The target is a dehydratase from Aerococcaceae.

Target sequence: MNNKIFRLEDLKIGDKIDCGSYQISREEIIDFAQKYDPQFYHINEDKAKKYQFKDLITSGWHTASIAMGLVVRSFNIEHGMIGAMVNLSWPNPTRPDDILYVKTEILDIKPSKSKPYQAVVEVNWIVKNQKDDILLKTNSTILMFYENPTNHSKNP

Starting minibinder sequence: MEKTLRKMEKLLKLLDDAARETSRKGIQVNGDFDLHSAAKEFVSAARAGEPTRELLKEFRREAREFIEEVEEKKIDTPEMRKLIKLIKKI

Here is the predicted structure of the unmutated complex.
């Protein structure tokens, strides 16, 4: 798996980062859900087929976890990214063998005046499948760190 | 432009195949989203009888970036080779 390193200094408001794709398998859907979200429609194929989704579906938290992996590997920030707040919505279910395409957008970067080595960054993710169905949308606030702290301003 | 539409429809299938292949191998291709979107937009417009000239230009730009990434990461797998060969015909 290839890693990219993005420094906070290199990010601009409006940057859109293609984070690639990942195929989810039926086996891993069950494995994840047995540990973390054991709803019957995530683990029991026979019951899932009779339920409203007509098949096994992926836990929303699993979809989000896959997206996180692609995003983190695309940024691979040496000083880390610390999540403070996230809003998630799952407009459509993720189904077995879906290919999850992930893209991120930098919406805002607010450097801290009192802590010159850090900024608060607002980001969106969008996750879609091969049929262009939106599977997950996020808006999050994360704390990111400059590699080379600067004295940005003493001007209020 | 019917020939280009059929090639683009085949491209979407080959992209899915290549993405499955790279996913199974643990290879992340950061151009997948944009290439998929550009191809989908072209196909949608072409099927609706709408102008496609600017969409084809956009696809070709995304395709160049995609090919550059595949070369940089030295991705040389059967499904990716099929995809790249088709891209070069569009």
């Amino acid at each position: 798996m290839n890693n990219k390193i993005f420094r906070l200094e290199d990010l601009k408001i409006g940057d859109k980062i293609d984070c690639g794709s990942y195929q989810i398998s039926r086996e891993e859907i069950i494995d994840f859900a047995q540990k973390y979200d054991p709803q019957f429609y995530h683990i029991n194929e026979d019951k899932a087929k009779k339920y409203q989704f007509k098949d096994l579906i992926t836990s929303g938290w699993h979809t989000a976890s896959i997206a996180m992996g692609l995003v983190v590997r695309s940024f691979n920030i040496e000083h880390g990214m610390i999540g403070a707040m996230v809003n998630l919505s799952w407009p459509n279910p993720t189904r077995p063998d879906d290919i999850l395409y992930v893209k991120t957008e930098i919406l805002d970067i607010k450097p801290s005046k009192s802590k010159p080595y850090q900024a608060v960054v607002e980001v969106n993710w969008i996750v879609k499948n091969q049929k262009d169905d939106i599977l997950l949308k996020t808006n999050s606030t994360i704390l990111m760190f400059y590699e080379n702290p600067t004295n940005h301003s003493k001007n209020p | 432009m019917e020939k280009t539409l059929r090639k683009m429809e085949k491209l979407l299938k080959l992209l899915d195949d290549a993405a499955r292949e790279t996913s199974r191998k643990g290879i992340q291709v950061n151009g997948d989203f944009d290439l998929h979107s550009a191809a989908k937009e072209f196909v949608s417009a072409a099927r609706a009888g709408e102008p496609t000239r600017e969409l084809l230009k956009e696809f070709r730009r995304e395709a160049r970036e995609f090919i550059e990434e595949v070369e940089e990461k030295k991705i040389d797998t059967p499904e990716m080779r099929k995809l790249i060969k088709l891209i070069k015909k569009i």

Every structure and binding outcome here comes from computation, and none has been measured.

What is the likely effect of changing the binder's glycine 26 to phenylalanine, aspartate 32 to glutamate and phenylalanine 33 to alanine?

Result: Likely a large loss in binding, so the starting design remains the current lead. The variant cannot be placed reliably on the target. In the lead, Phe33 on the second helix rests against the target's Asp18, Tyr101, Val102, Lys103, Ile126 and Lys128, and Asp32 hydrogen-bonds to the target's Ser21. Alanine probably leaves that surface uncovered, though the simultaneous replacements prevent a firm attribution.

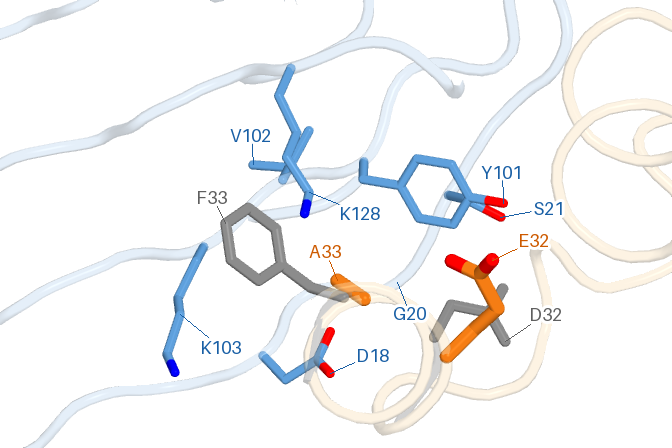
Phenylalanine 33 to alanine and aspartate 32 to glutamate are overlaid on the lead's pose near the target's Asp18, Ser21 and Tyr101, with old side chains gray, new ones orange and target residues blue. Throughout, dashed lines are the polar contacts of just the one model drawn; only those that persist from model to model count as bonds in the text.

Would leucine 15 to isoleucine, serine 23 to glutamine and glutamine 28 to methionine be considered affinity-maturing?

Result: No, predicted affinity erodes sharply, and the lead stands. No dependable complex emerges. Leu15 only grazes the target, but Ser23 in the first helix hydrogen-bonds to the backbone of the target's Gln23. The loop residue Gln28 bonds to the target's Ser74 and the backbones of Cys19 and Leu70. Methionine has a similar length but lacks the amide, a plausible liability.

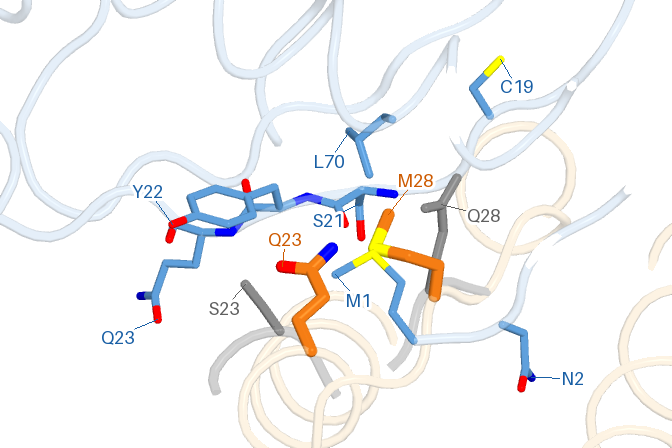
Glutamine 28 to methionine and serine 23 to glutamine are overlaid near the target's Cys19, Gln23 and Leu70.

What do alanine 19 to valine, arginine 20 to methionine and isoleucine 27 to valine do to the strength of the complex?

Result: They weaken it greatly in the prediction, leaving its geometry uncertain, and are dropped. Ala19 and Arg20 in the first helix both lie against the target's Ile99, with Arg20 also reaching Gln23. Ile27 has no lasting target contact. Branched valine may crowd Ile99 or strain the helix, while methionine removes a surface charge.

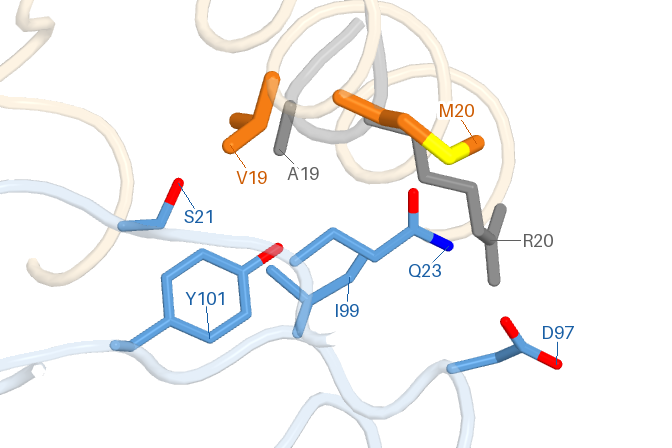
Arginine 20 to methionine and alanine 19 to valine are overlaid near the target's Gln23 and Ile99.

Do glutamine 28 to phenylalanine, aspartate 32 to asparagine and phenylalanine 33 to isoleucine do anything to binding at all?

Result: Yes, they weaken predicted binding severely, and the lead is unchanged. The variant finds no convincing position. Phenylalanine cannot supply the side-chain hydrogen bonds of Gln28, and isoleucine, although hydrophobic, lacks the flat ring that Phe33 lays near the target's Tyr101. Either could outweigh whatever neutralizing Asp32 does.

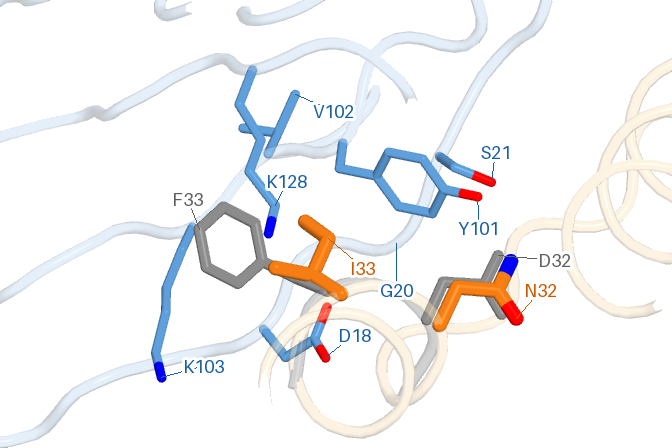
Phenylalanine 33 to isoleucine and aspartate 32 to asparagine are overlaid near the target's Ser21, Tyr101 and Lys103.

How does a variant with glycine 26 to lysine and lysine 85 to alanine bind compared with the current lead?

Result: It is predicted to bind far more weakly and is set aside. Neither loop position 26 nor position 85 in the fourth helix touches the target consistently, before or after. Elsewhere, Asn30 loses its hydrogen bond to the backbone of the target's Asp18, Asp34 stops packing there, and His36 loses its bond to the target's Lys128. The effect appears indirect, and its cause is unclear.

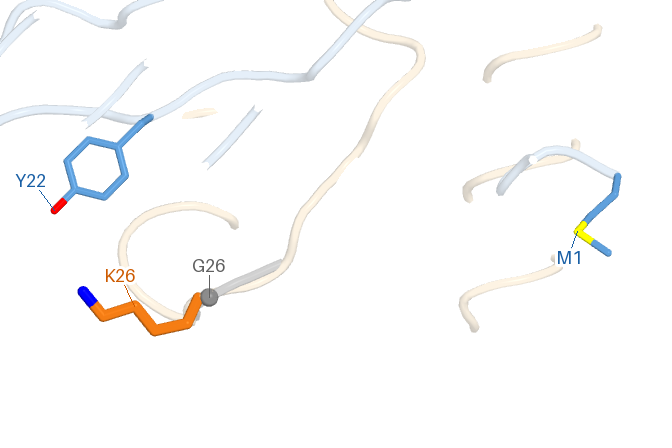
Glycine 26 to lysine is shown with the target's Met1 and Tyr22.

How would you rate arginine 24 to asparagine with histidine 36 to isoleucine?

Result: Very harmful, most likely, so neither is kept. The binding arrangement becomes uncertain. Arg24 merely brushes the target's Gln23. His36, on the second helix, fits against the target's Tyr101 and Gln130 and hydrogen-bonds to Lys128 and the Gln130 backbone. Isoleucine offers bulk without ring nitrogens, making it the likelier culprit.

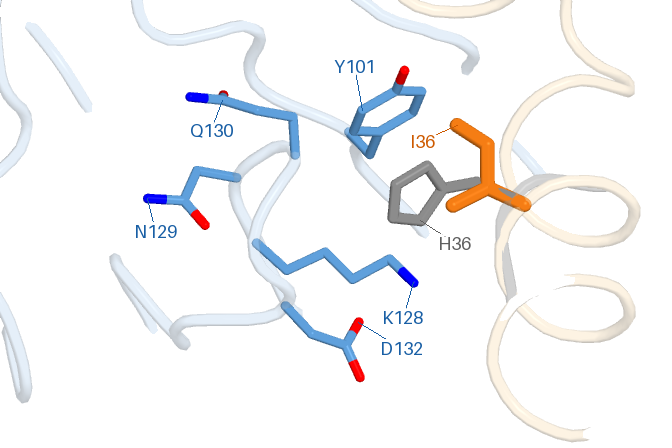
Histidine 36 to isoleucine is overlaid near the target's Tyr101, Lys128 and Gln130.

What should we expect from aspartate 32 to serine and histidine 36 to phenylalanine?

Result: Likely a steep loss in binding, and the lead holds. There is no trustworthy structure of the complex. Phenylalanine keeps a ring at position 36 but cannot make histidine's hydrogen bonds, suggesting that shape alone is insufficient. Serine could also alter the contact between position 32 and the target's Ser21.

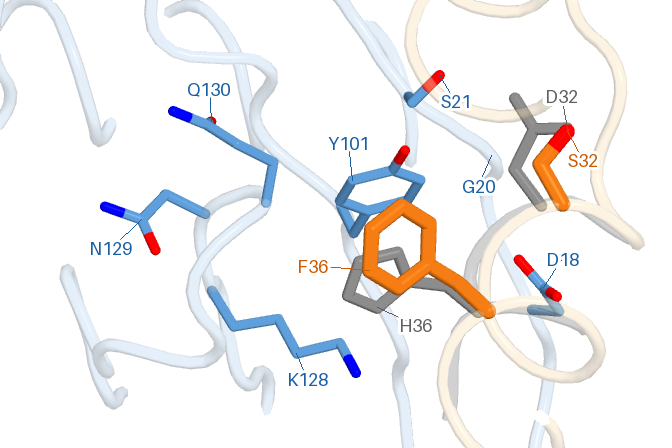
Histidine 36 to phenylalanine and aspartate 32 to serine are overlaid near the target's Ser21, Tyr101 and Lys128.

Would serine 23 to alanine, valine 29 to isoleucine and histidine 36 to tyrosine mature affinity?

Result: No, computed affinity falls a long way, and all are discarded. The variant has no well-defined placement. Alanine removes the hydroxyl beside the target's Gln23 backbone, while Val29 only skims the target's Gly20 and Ser21. Tyrosine can hydrogen-bond, but its hydroxyl sits farther out than histidine's nitrogens and may overshoot their partners.

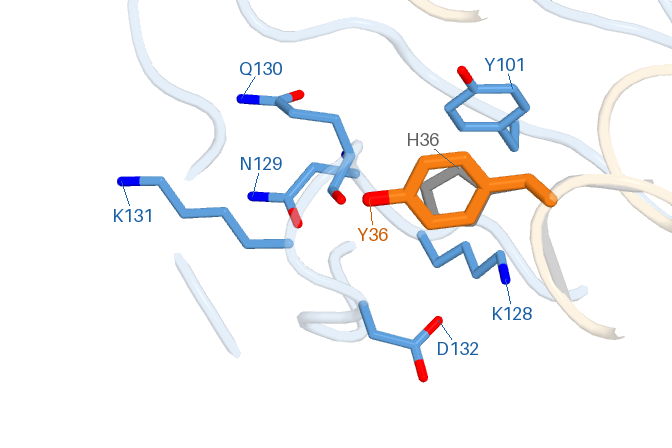
Histidine 36 to tyrosine is overlaid near the target's Tyr101, Lys128 and Gln130.

What happens to the strength of the complex with valine 29 to arginine, glycine 31 to aspartate and phenylalanine 33 to glycine?

Result: It weakens drastically in the model, with no credible docking, so the lead stays. Glycine removes the whole Phe33 side chain and can loosen a helix. The loop's Gly31 lightly touches the target's Asp18, where another aspartate could be repelled. Arginine also adds bulk near the target's Gly20.

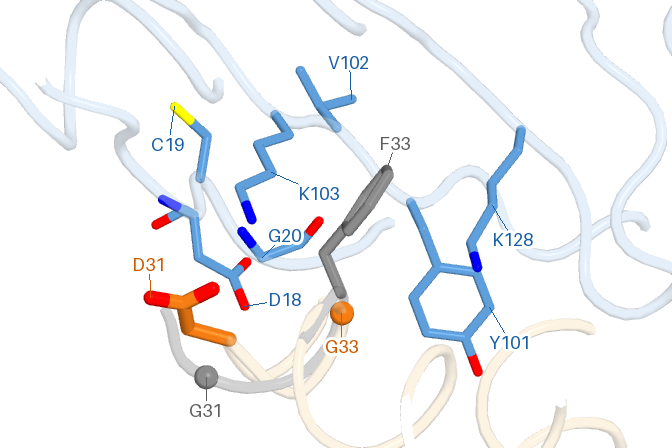
Phenylalanine 33 to glycine and glycine 31 to aspartate are overlaid near the target's Asp18, Tyr101 and Lys103.

Do glycine 26 to alanine, asparagine 30 to serine and phenylalanine 33 to leucine affect binding at all?

Result: Yes, they are predicted to weaken it greatly and are not retained. Where this variant sits is unresolved. The loop's Asn30 links the target's Ser74 and Asp18 backbone through hydrogen bonds, a span serine may be too short for. Leucine at 33 would stay hydrophobic but probably cover less surface than the ring.

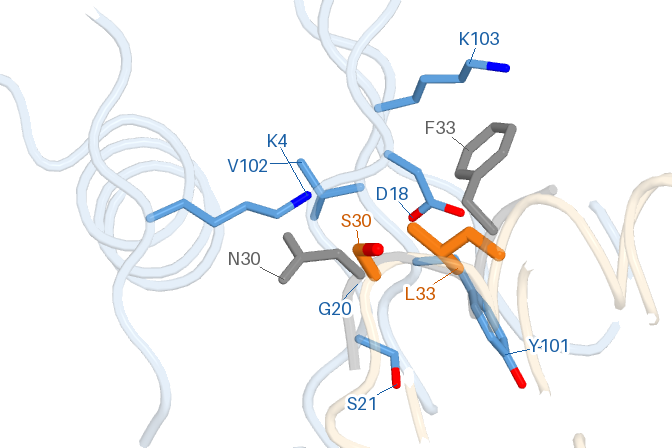
Phenylalanine 33 to leucine and asparagine 30 to serine are overlaid near the target's Asp18, Tyr101 and Lys103.

How does binding with arginine 20 to lysine, arginine 24 to histidine and isoleucine 27 to methionine compare with the current lead's?

Result: It is expected to be much weaker, and we keep the lead. No reliable complex forms in the prediction. Of these residues, only Arg20 presses on the target, at Gln23 and Ile99, and lysine preserves its charge. The contacts do not explain so large a loss.

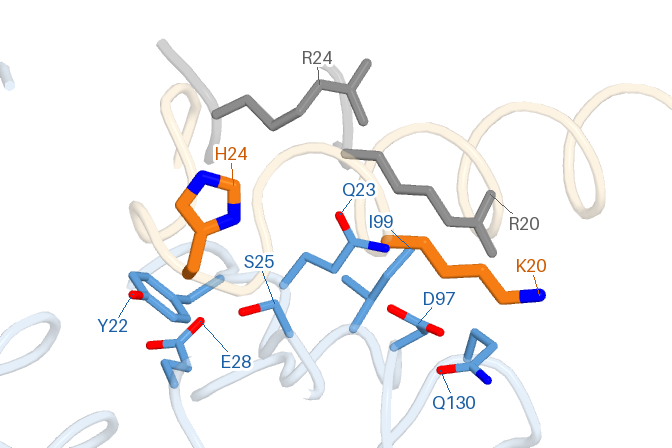
Arginine 20 to lysine and arginine 24 to histidine are overlaid near the target's Gln23 and Ile99.

How do glycine 26 to lysine, phenylalanine 33 to alanine and histidine 36 to glutamate rate as modifications?

Result: Strongly harmful, most likely, and none goes forward. The variant's position is indeterminate. It gives up both rings that flank the target's Tyr101. Glutamate could in principle pair with the target's Lys128, but any such benefit seems insufficient here.

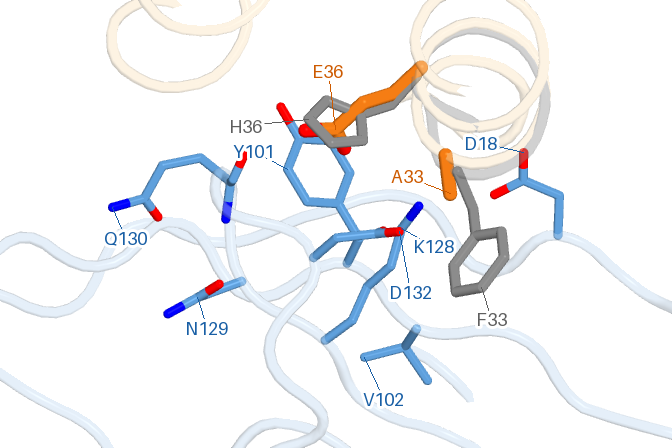
Phenylalanine 33 to alanine and histidine 36 to glutamate are overlaid near the target's Tyr101, Lys128 and Gln130.

What is the likely effect of aspartate 32 to threonine, serine 44 to lysine and glutamate 68 to lysine?

Result: Likely a gain in binding, and this variant becomes the current lead. Like aspartate, Thr32 packs against the target's Tyr101, hydrogen-bonds to Ser21 and bonds through its backbone to Asp18. It gives up packing on Gly20 and Ser21 but adds a hydrogen bond to the Ser21 backbone. The binder's Gly31 also gains a backbone bond to Asp18.

A short, branched hydroxyl side chain may suit this target strand. Charge removal cannot be credited alone, since the asparagine and serine variants, with their other replacements, fared poorly. Neither new lysine contacts the target steadily, but both could contribute indirectly.

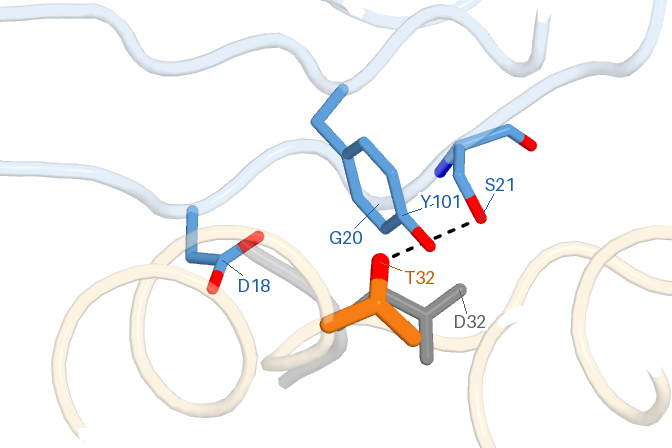
Aspartate 32 to threonine is shown with the target's Asp18, Gly20, Ser21 and Tyr101.

Would serine 23 to proline, aspartate 34 to alanine and lysine 40 to histidine count as affinity-maturing?

Result: No, predicted affinity erodes heavily, so the Thr32 design remains the lead. The variant cannot be positioned with confidence. Proline removes the hydroxyl at 23 and tends to disrupt helices. Alanine at 34 would relieve possible repulsion from the target's Asp18 but sacrifice a salt bridge to Lys103. Lys40 makes only glancing contact in this lead.

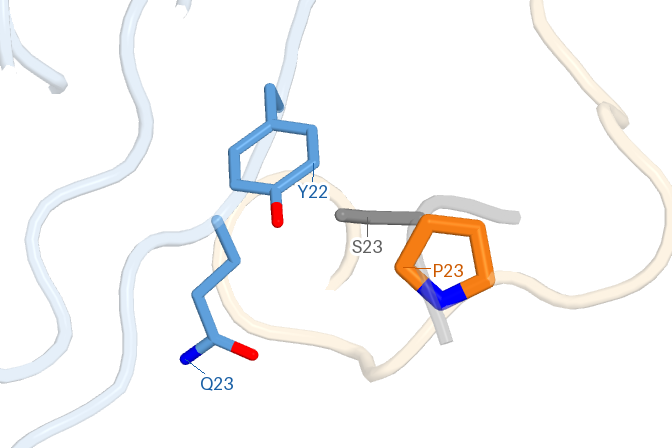
Serine 23 to proline is overlaid near the target's Tyr22 and Gln23.

What do leucine 15 to valine, glutamine 28 to methionine and glutamate 72 to valine do to the complex?

Result: They weaken it greatly, by prediction, and are left behind. No clear binding mode emerges. Leu15 and Glu72 are marginal to the interface, whereas Gln28 now hydrogen-bonds to the target's Arg73 as well as its earlier partners. Losing that amide is again a reasonable suspect, although position 15 changes in both Met28 variants.

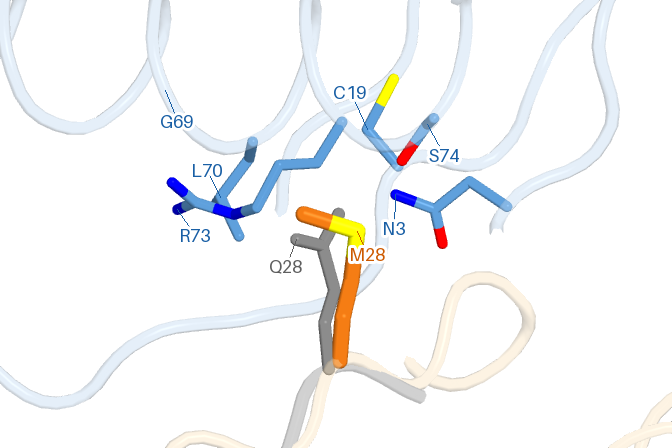
Glutamine 28 to methionine is overlaid near the target's Cys19, Leu70, Arg73 and Ser74.

Do serine 23 to threonine and glycine 26 to lysine do anything to binding?

Result: Yes, they strengthen predicted binding, and both join the current lead. Thr23 preserves the packing on the target's Tyr22 and Gln23 and the hydrogen bond to the Gln23 backbone. Unlike glutamine, alanine or proline, it retains serine's hydroxyl, which may explain why it fits.

Lys26 has no steady target contact and also appears in much poorer variants, so its contribution is uncertain. Gln28 gains packing on the target's Arg73, while Asp16 loses its hydrogen bond to the target's Tyr101 and Asn30 its bond to the Asp18 backbone. These shifts do not fully explain the gain.

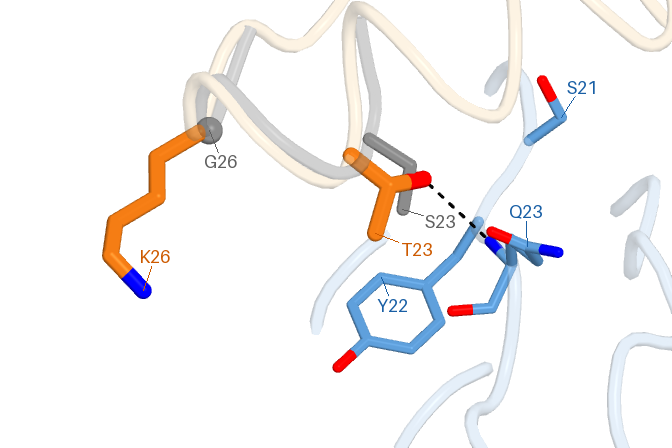
Serine 23 to threonine and glycine 26 to lysine are shown with the target's Ser21, Tyr22 and Gln23.

This design is the best overall. It carries Thr23, Lys26, Thr32, Lys44 and Lys68 and is predicted to bind far better than the start, with a confidently modelled interface.

Final sequence: MEKTLRKMEKLLKLLDDAARETTRKKIQVNGTFDLHSAAKEFVKAARAGEPTRELLKEFRREAREFIKEVEEKKIDTPEMRKLIKLIKKI

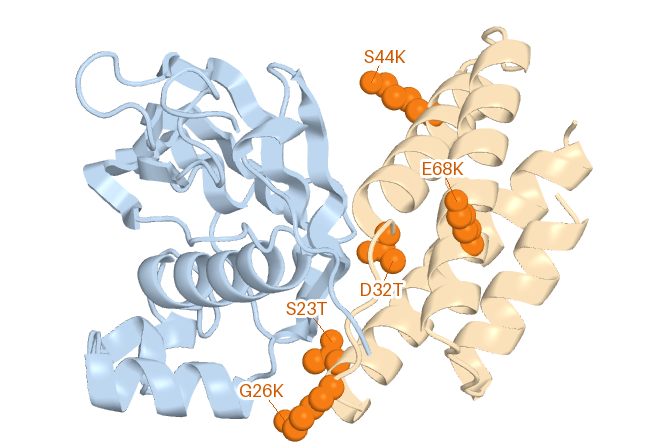
The whole final complex shows the target in pale blue and the binder in pale orange, with side chains that differ from the start as orange spheres.

So what does this target want from a binder? The predictions favor close hydrogen bonding along its strand from Asp18 to Gln23. Threonines at binder positions 23 and 32 supply short hydroxyl side chains, while the backbone of positions 31 to 34 engages the target's Asp18. The loop's Gln28 and Asn30 offer amides to the target helix around Ser74.

On the binder's second helix, the favored designs keep an aromatic Phe33 against the target's Tyr101 and neighboring strand residues, and a hydrogen-bonding His36 beside the target's Lys128 and Gln130. An acidic Asp34 pairs with the target's Lys103. On the first helix, they keep a small Ala19 against the target's Ile99 and Arg20 against its Gln23.

Because every round combines replacements, these preferences are inferences. The predictions argue against shrinking Phe33, swapping the polar groups at 28 or 36 for hydrophobic ones, removing the hydroxyl at 23, or assuming that a residue away from the interface is safe to change.